# Reshaping a nanobody against a carboxymuconolactone decarboxylase-like protein

The target is a bacterial protein containing a carboxymuconolactone decarboxylase-like domain. The site is a mostly helical surface that mixes hydrophobic and charged side chains, and the binder is a 120-residue nanobody (VHH).

Target sequence: MDGSGKREAGLKIMAEMFGPDVTAGFTRKSGDFGGELVSMAVENVFGGIWARPGLSRRDRSLLTIAILIQARALDELRVHLRVALTNGLTKDELAEVIYHAVAYCGVPSAHSAWHVANEVLGSEQ

Starting nanobody: QVQLQESGGGLVQPGGSLRLSCAASGSIRNFYGMGWYRQTPGNQRELVATIYDDGETYYADSLKGRFTISRENAENTVYLQMNSLKPEDTAIYYCKYLRERGIFGPLAYWGQGTQVTVSS

Backbone model:
């Protein structure tokens, strides 16, 4: 895919959220089956959606985490709990999201989220 | 899942050297890269260095030349050689393991951290 404003914006947001090493790694691979899917995520998910001003990155992280808890997408949840700190959420606020999930996602999903959060955030102040 | 064991931290005088190591175990298939971040109180974790599956390296600009990351090809262990240490290098150093997973980039796993203190 040729360079576009969405690609540049997406790479910038990804470097801020996931780290510059992750972003640099994306540009090292091409032609792979997964490489096309990664390119679509860079441009459309991050450059197209996360870059939109209508919700802050903090609010987008809250929404994303809630969706991931409900979906029981625990690998993605691990990533996004760390990203949420970068986007301005606190450990205490993330704990409140998990407590809230008991009411709407049920105890098993919230419990799974708690285990992931304990692993990811256990050393945070 | 992936478990990371860091070692090699400690107290060192300015100008000194330390070598950090990080061993990965568990579900370590689909290796994408490994590296180091560091954190001081009240601040976000910041990149130090990463080595990828093909041996290519990526360094924070300010640390290039003083720090060297390397990997044992037959082992799931990476090393950070830190030379010419300065008091501003004092931090908790976290190992980061990157596993290839698809759509949103590699999945990151983090170690518990090892303290590096540089003081006279």
């Amino acid at each position: 895919m040729d360079g576009s404003g969405k690609r540049e914006a997406g790479l910038k947001i990804m470097a801020e959220m996931f780290g510059p090493d992750v972003t640099a790694g994306f540009t090292r691979k091409s032609g792979d089956f997964g490489g096309e899917l990664v390119s679509m995520a860079v441009e459309n998910v991050f450059g197209g959606i996360w870059a939109r001003p209508g919700l802050s990155r903090r609010d987008r992280s809250l929404l994303t985490i809630a969706i991931l808890i409900q979906a029981r997408a625990l690998d993605e949840l691990r990533v996004h709990l760390r990203v949420a700190l970068t986007n301005g959420l606190t450990k205490d606020e993330l704990a409140e999201v998990i407590y809230h999930a008991v009411a709407y996602c049920g105890v098993p999903s919230a419990h799974s989220a708690w285990h992931v959060a304990n692993e990811v955030l256990g050393s945070e102040q | 899942q992936v478990q990371l064991q860091e070692s090699g931290g400690g107290l060192v005088q300015p100008g000194g050297s330390l070598r950090l190591s990080c061993a990965a175990s568990g579900s370590i298939r689909n290796f994408y890269g490994m590296g180091w971040y560091r954190q001081t109180p009240g601040n976000q974790r910041e990149l130090v260095a990463t080595i990828y599956d093909d041996g290519e390296t990526y360094y924070a600009d300010s640390l290039k030349g003083r720090f060297t990351i390397s990997r044992e090809n037959a082992e799931n262990t990476v090393y950070l050689q830190m030379n010419s240490l300065k008091p501003e290098d004092t931090a908790i150093y976290y190992c980061k393991y990157l596993r290839e997973r698809g759509i949103f980039g590699p999945l990151a796993y983090w170690g518990q951290g090892t303290q590096v203190t540089v003081s006279s």

Numbering runs sequentially along each chain rather than by an antibody scheme. All structures and binding changes here are computed, and none has been checked by measurement. Each step makes several substitutions in the parent sequence, the best design so far, so no outcome can be pinned on one alone. Substitutions always refer to the binder.

## Step 1: Y52N, R101K, F104L, G105R

In CDR2, Y52 hydrogen-bonds to the backbone of target D21 and lies against target G25 and R28. In CDR3, R101 pairs with target E76, F104 touches target V45, and G105 grazes target F26.

Against the parent sequence, this variant loses heavily on predicted affinity. No reliable pose emerges, so contacts cannot explain why.

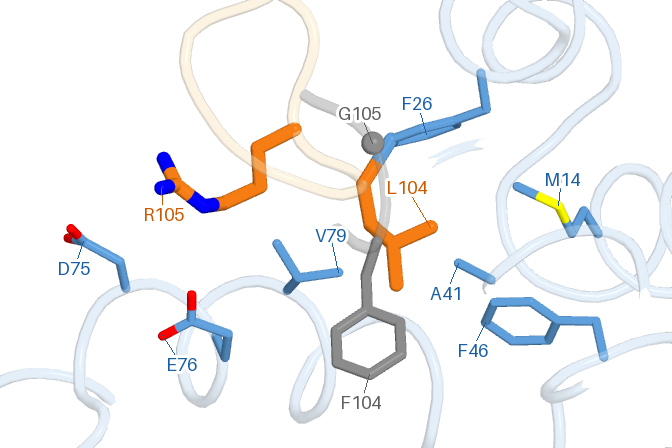
F104L and G105R near target F26, F46 and E76, with old side chains gray, new ones orange and target residues blue. Only one of the repeated predictions is pictured each time, with dashes for its possible hydrogen bonds; the text goes by what most predictions agree on, which may be fewer bonds.

## Step 2: Y52N, D54Y, F104N, A108L

Alongside Y52 and F104, this step changes D54, which forms a salt bridge with target R28, and CDR3's A108, which skims target R78 and V79.

With these substitutions, binding would probably be compromised. The pose shifts, N52 and N104 make only glancing contacts, and Y54 meets R28 without a charge. L108 reaches target F18 and V79, apparently too little compensation.

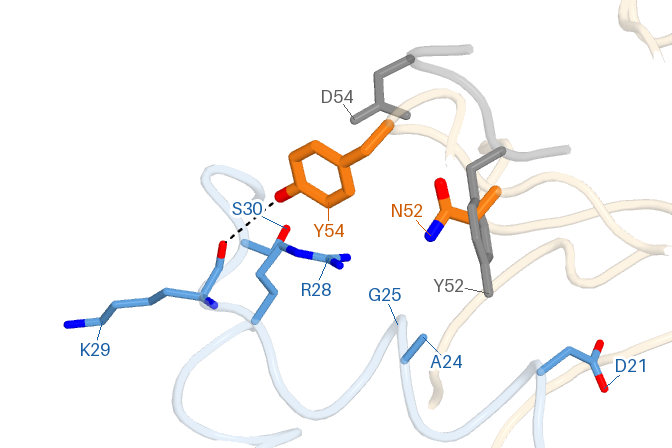
Y52N and D54Y near target D21, G25 and R28.

## Step 3: T50V, D53H, G105K, A108T

In CDR2, T50 hydrogen-bonds to target D21, and D53 pairs with target R28 and K29. G105 and A108 make only light contact.

Per the model, this set probably lowers affinity sharply. V50 cannot hydrogen-bond through its side chain, H53 gives up both salt bridges, and T108 has no stable contact. K105 gains a salt bridge with target E76, but the lost CDR2 interactions may matter more.

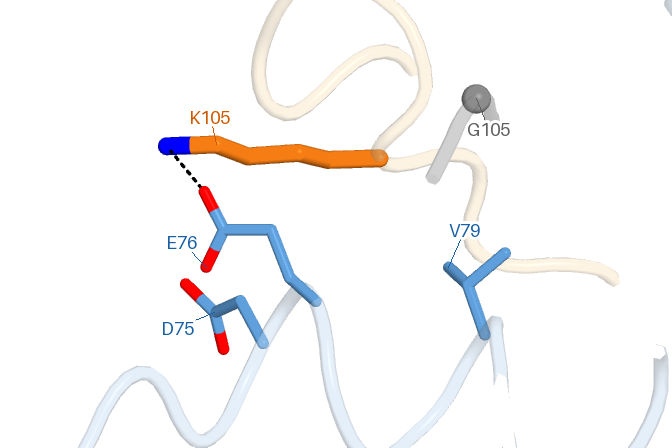
G105K near target D75, E76 and V79, with the old binder laid onto the new pose.

## Step 4: Y32F, F104M, P106V

CDR1's Y32 hydrogen-bonds to the backbone of target G25 and F26. F104 touches target V45, and P106 rests on target V22 and F26.

Taken together, these are predicted to help binding, and the variant becomes the parent sequence. In a shifted pose, F32 lies against G25 and F26, V106 keeps proline's partners, and M104 settles among target F26, V38 and A41. R101 now pairs with target D75 and E119. A better hydrophobic fit around F26 plausibly outweighs the lost hydrogen bonds.

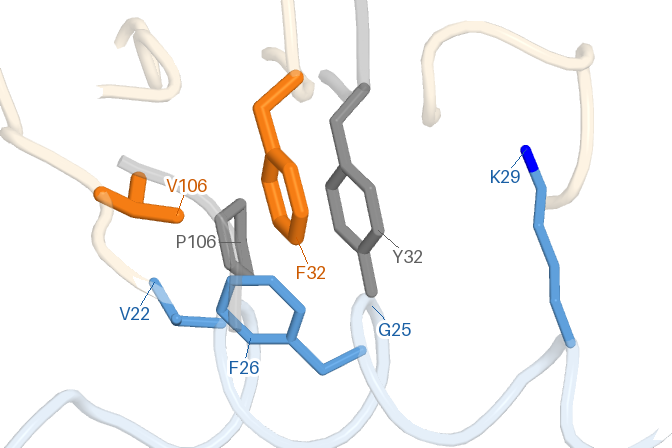
Y32F and P106V near target V22, G25 and F26.

## Step 5: Y52W, Y58F, G102L, L107F

Y52 now hydrogen-bonds to the backbone of target D21 and G25, while Y58 covers target P20, D21 and A24. G102 brushes target D75 and E76, and L107 contacts target R78, V79 and R82.

This variant falls far behind the parent sequence in predicted affinity. W52 loses both hydrogen bonds, F58 and F107 keep the old partners, and L102 meets E76. M104 also leaves target F26, hinting that added bulk disturbs CDR3.

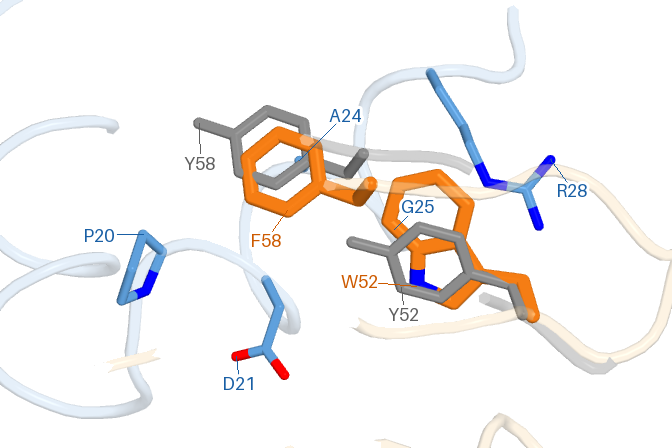
Y52W and Y58F near target P20, D21, G25 and R28.

## Step 6: R101K, G102R, M104F, A108D

R101 pairs with target D75 and E119, with G102 close by. M104 occupies the patch around target F26, and A108's backbone hydrogen-bonds to target R82.

If these changes were made, binding would probably suffer. R102 and D108 form salt bridges with D75 and R82, but K101 loses stable contact and F104 trades methionine's partners for target F46. Lysine may keep arginine's charge without matching its reach.

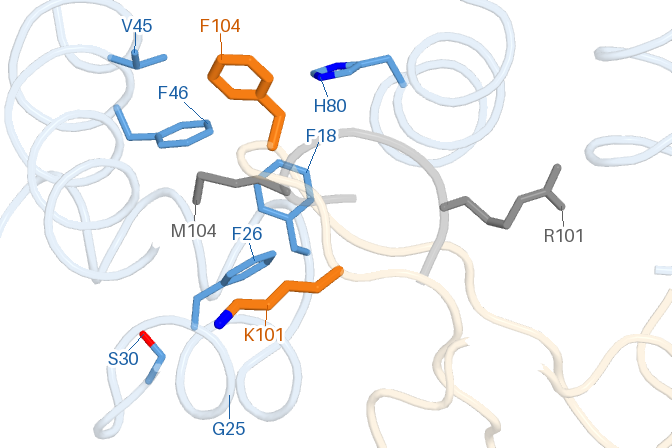
M104F and R101K near target F26, V45 and F46.

## Step 7: I103L, M104F, G105A, A108D

I103's backbone hydrogen-bonds to target E76, and G105 lightly touches target F26 and V79. M104 and A108 start as in step 6.

The model suggests affinity is essentially unchanged, so the parent sequence stays. L103 contacts target F26 and L37, A105 meets E76, and D108 pairs with target R82. This time F104 keeps methionine's partners and adds target M14, F18 and F46, while R101 loses target E119. More contacts need not mean tighter predicted binding.

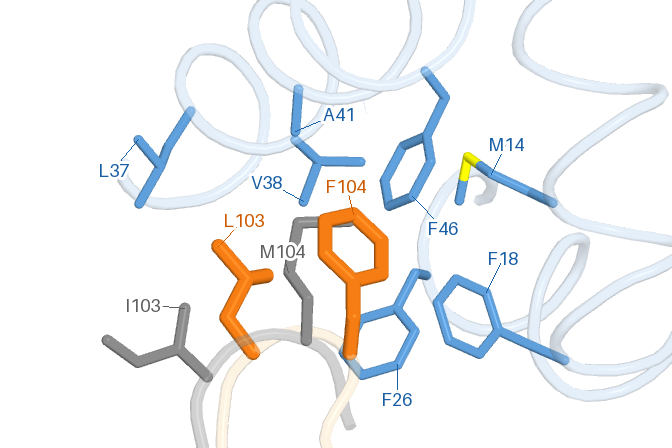
M104F and I103L near target F26, L37, V38 and A41.

## Step 8: Y52Q, Y58I, R101N, V106M

Y52 and Y58 flank target D21, R101 bridges to target D75 and E119, and V106 rests on target V22 and F26.

As a group, these are expected to hurt binding badly. The complex cannot be placed with confidence, so the cause is unclear, although Y52 and R101 were also both replaced in step 1.

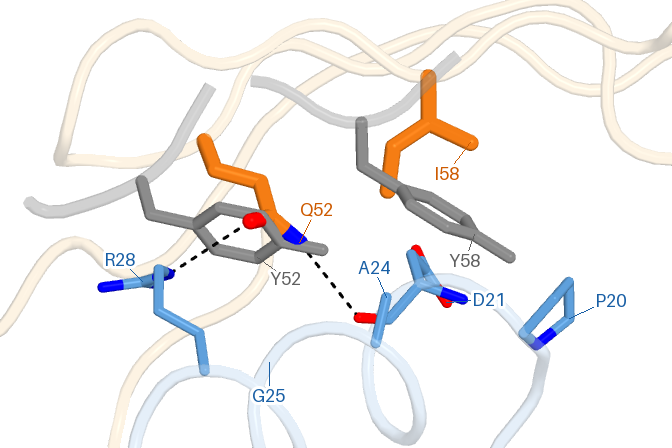
Y52Q and Y58I near target P20, D21, A24 and R28.

## Step 9: Y52F, G102L, L107Q

Y52 hydrogen-bonds to the target backbone, G102 sits near target D75 and E76, and L107 leans on target R78, V79 and R82.

Compared with the parent sequence, the variant has weaker predicted affinity. F52 keeps its packing but lacks the hydroxyl for hydrogen bonding. L102 places a hydrocarbon against two acids, and polar Q107 makes only faint contact. Any of these could contribute.

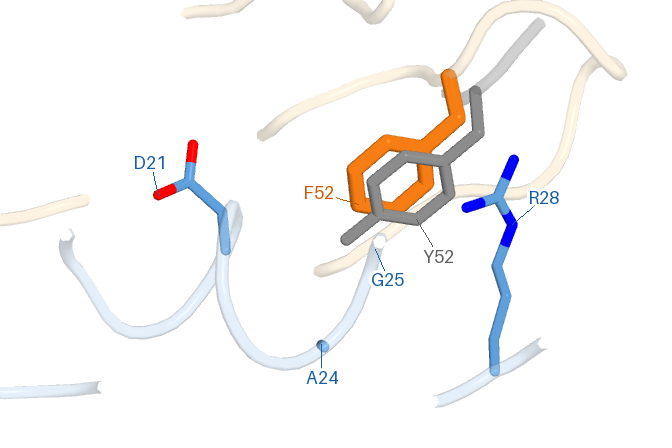
Y52F near target D21, G25 and R28.

## Step 10: Y52V, D54L, R101A, Y109K

Y52 lies along target D21, G25 and R28. D54 pairs with target R28 and K29, R101 with target D75 and E119, and CDR3's Y109 just reaches target R82.

With this set, binding would probably be severely compromised. V52, L54 and A101 merely graze the target, and K109 has no lasting contact. Stripping salt bridges from both CDR2 and CDR3 is a likely cause.

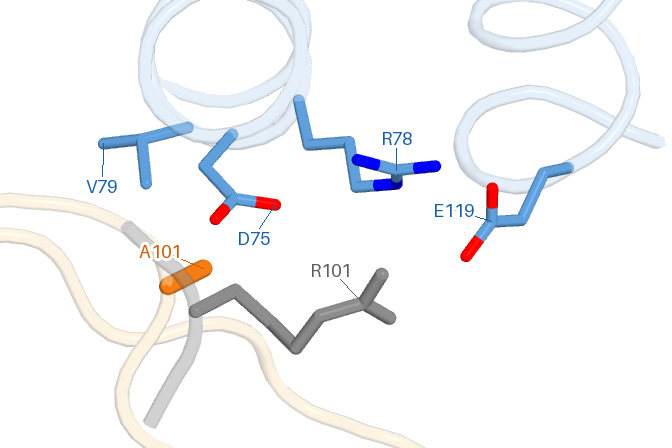
R101A near target D75, R78 and E119.

## Step 11: F32T, L98N, R101K, G105F

F32 covers target G25 and F26, and CDR3's L98 touches target D21 and V22. R101 holds its salt bridges, while G105 makes little contact.

According to the model, affinity probably drops. N98 hydrogen-bonds to D21 and F105 meets target E76, but T32 disengages. K101 loses both salt bridges yet stays near positively charged target R78, plausibly leaving repulsion without compensation.

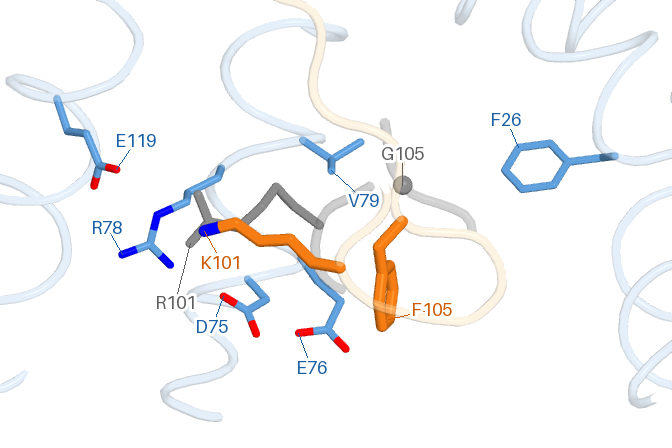
R101K and G105F near target D75, E76 and R78.

## Step 12: F32S, D54N, G102I

F32 rests on target G25 and F26, D54 pairs with target R28 and K29, and G102 borders target D75 and E76.

Together, these are predicted to hurt binding greatly. The pose moves, all three new residues make only slight contact, and R101 loses D75. Serine presumably cannot replace the ring's surface, nor asparagine the aspartate's charge.

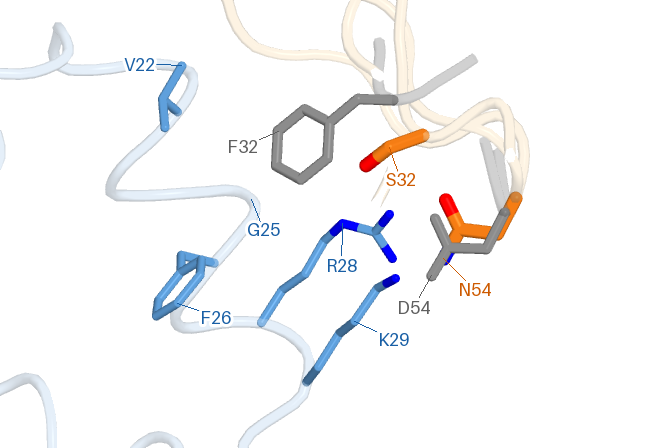
F32S and D54N near target G25, F26 and R28.

## Step 13: R29D, E56S, G102K, G105A

The binder's R29, in CDR1, has no stable contact, and CDR2's E56 leans on target R28. G102 skims target D75 and E76, and G105 target F26 and V79.

Against the parent sequence, this variant wins on predicted affinity and takes its place. K102 forms a salt bridge with D75, while D29 stays unengaged and S56 and A105 touch only lightly. The new charge pair may help, though R102 made one in step 6 without an overall gain.

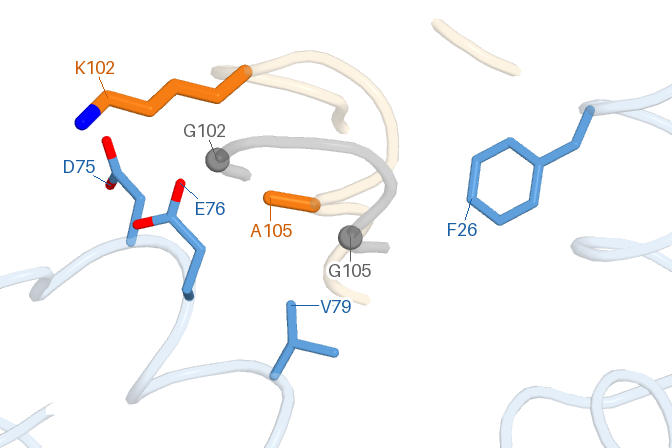
G102K and G105A near target D75, E76 and V79.

## Step 14: Y58L, R99K, E100Q, I103L

Y58 contacts target P20 and A24. In CDR3, R99 has no stable contact, E100 brushes target F26, and I103 lies against target G34 and L37.

With these substitutions, binding would probably improve, and they are carried forward. L103 adds target V38, and L107 settles against target V79. L58 touches only lightly, and K99 and Q100 are unengaged. Better hydrophobic packing may be responsible, although I103L was also part of step 7's tie.

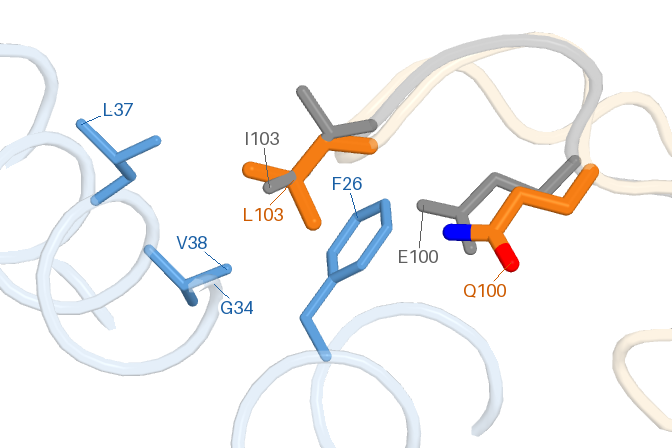
I103L and E100Q near target F26, G34, L37 and V38.

## Step 15: Y52W, K96R, K102H, V106F

Y52 hydrogen-bonds to the backbone of target D21, and CDR3's K96 pairs with its side chain. K102 pairs with target D75, and V106 touches target V22 and F26.

The model indicates that affinity probably falls. W52, R96 and F106 preserve the old contacts, so the explanation is incomplete. H102 exchanges the salt bridge for a hydrogen bond to target E76, and L107 leaves target V79, either of which may be costly.

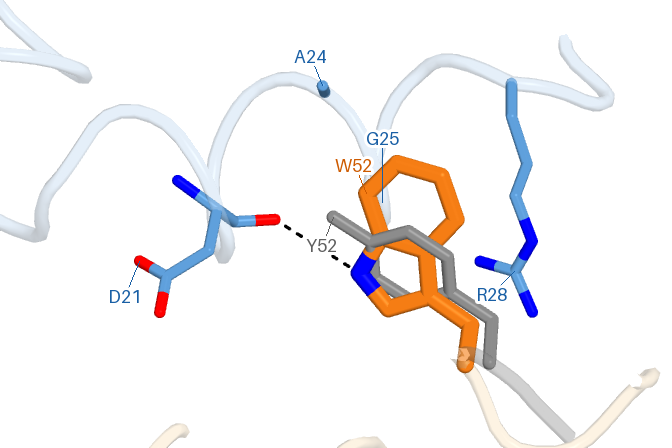
Y52W near target D21, A24, G25 and R28.

## Step 16: F32E, T50L, S56D, A105G

F32 covers target G25 and F26, T50 touches target D21, S56 grazes target R28, and A105 rests against target D75.

This combination is predicted to damage binding severely. No trustworthy pose results, so any reason is speculative, but a charged glutamate seems a poor partner for F26.

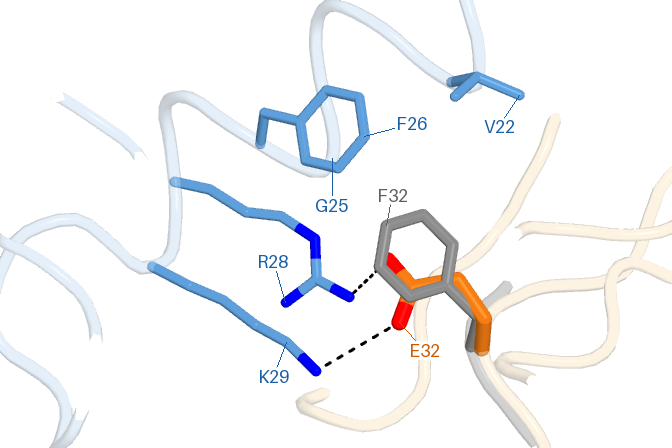
F32E near target V22, G25 and F26.

## What this target wants from a binder

The best design comes from step 14 and carries the substitutions of steps 4, 13 and 14. Its predicted binding is far better than the starting design's, and its interface is modelled with confidence.

Final nanobody: QVQLQESGGGLVQPGGSLRLSCAASGSIDNFFGMGWYRQTPGNQRELVATIYDDGSTLYADSLKGRFTISRENAENTVYLQMNSLKPEDTAIYYCKYLKQRKLMAVLAYWGQGTQVTVSS

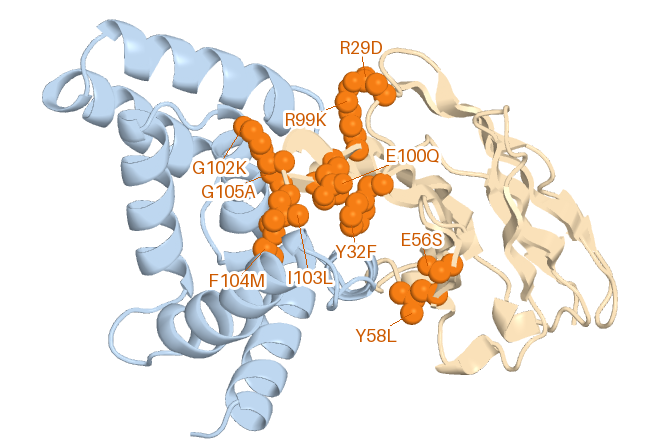
The whole final complex, with the target pale blue, the binder pale orange and side chains that differ from the start as orange spheres.

The predictions favor hydrophobic side chains around target V22, F26, L37, V38 and A41, supplied by binder F32, L103, M104 and V106. Binder L107 adds packing against target R78 and V79.

They also favor matched polar partners. Target D21 takes a salt bridge from binder K96 and hydrogen bonds from binder Y37 and Y52. Target R28 pairs with binder D53 and D54, and target D75 with binder R101 and K102.

The predictions argue against replacing Y52 or R101, even conservatively, neutralizing D53 or D54, putting small polar or charged residues at binder position 32, or going larger than alanine at 105. Every variant with such a change fares worse, though always alongside other substitutions.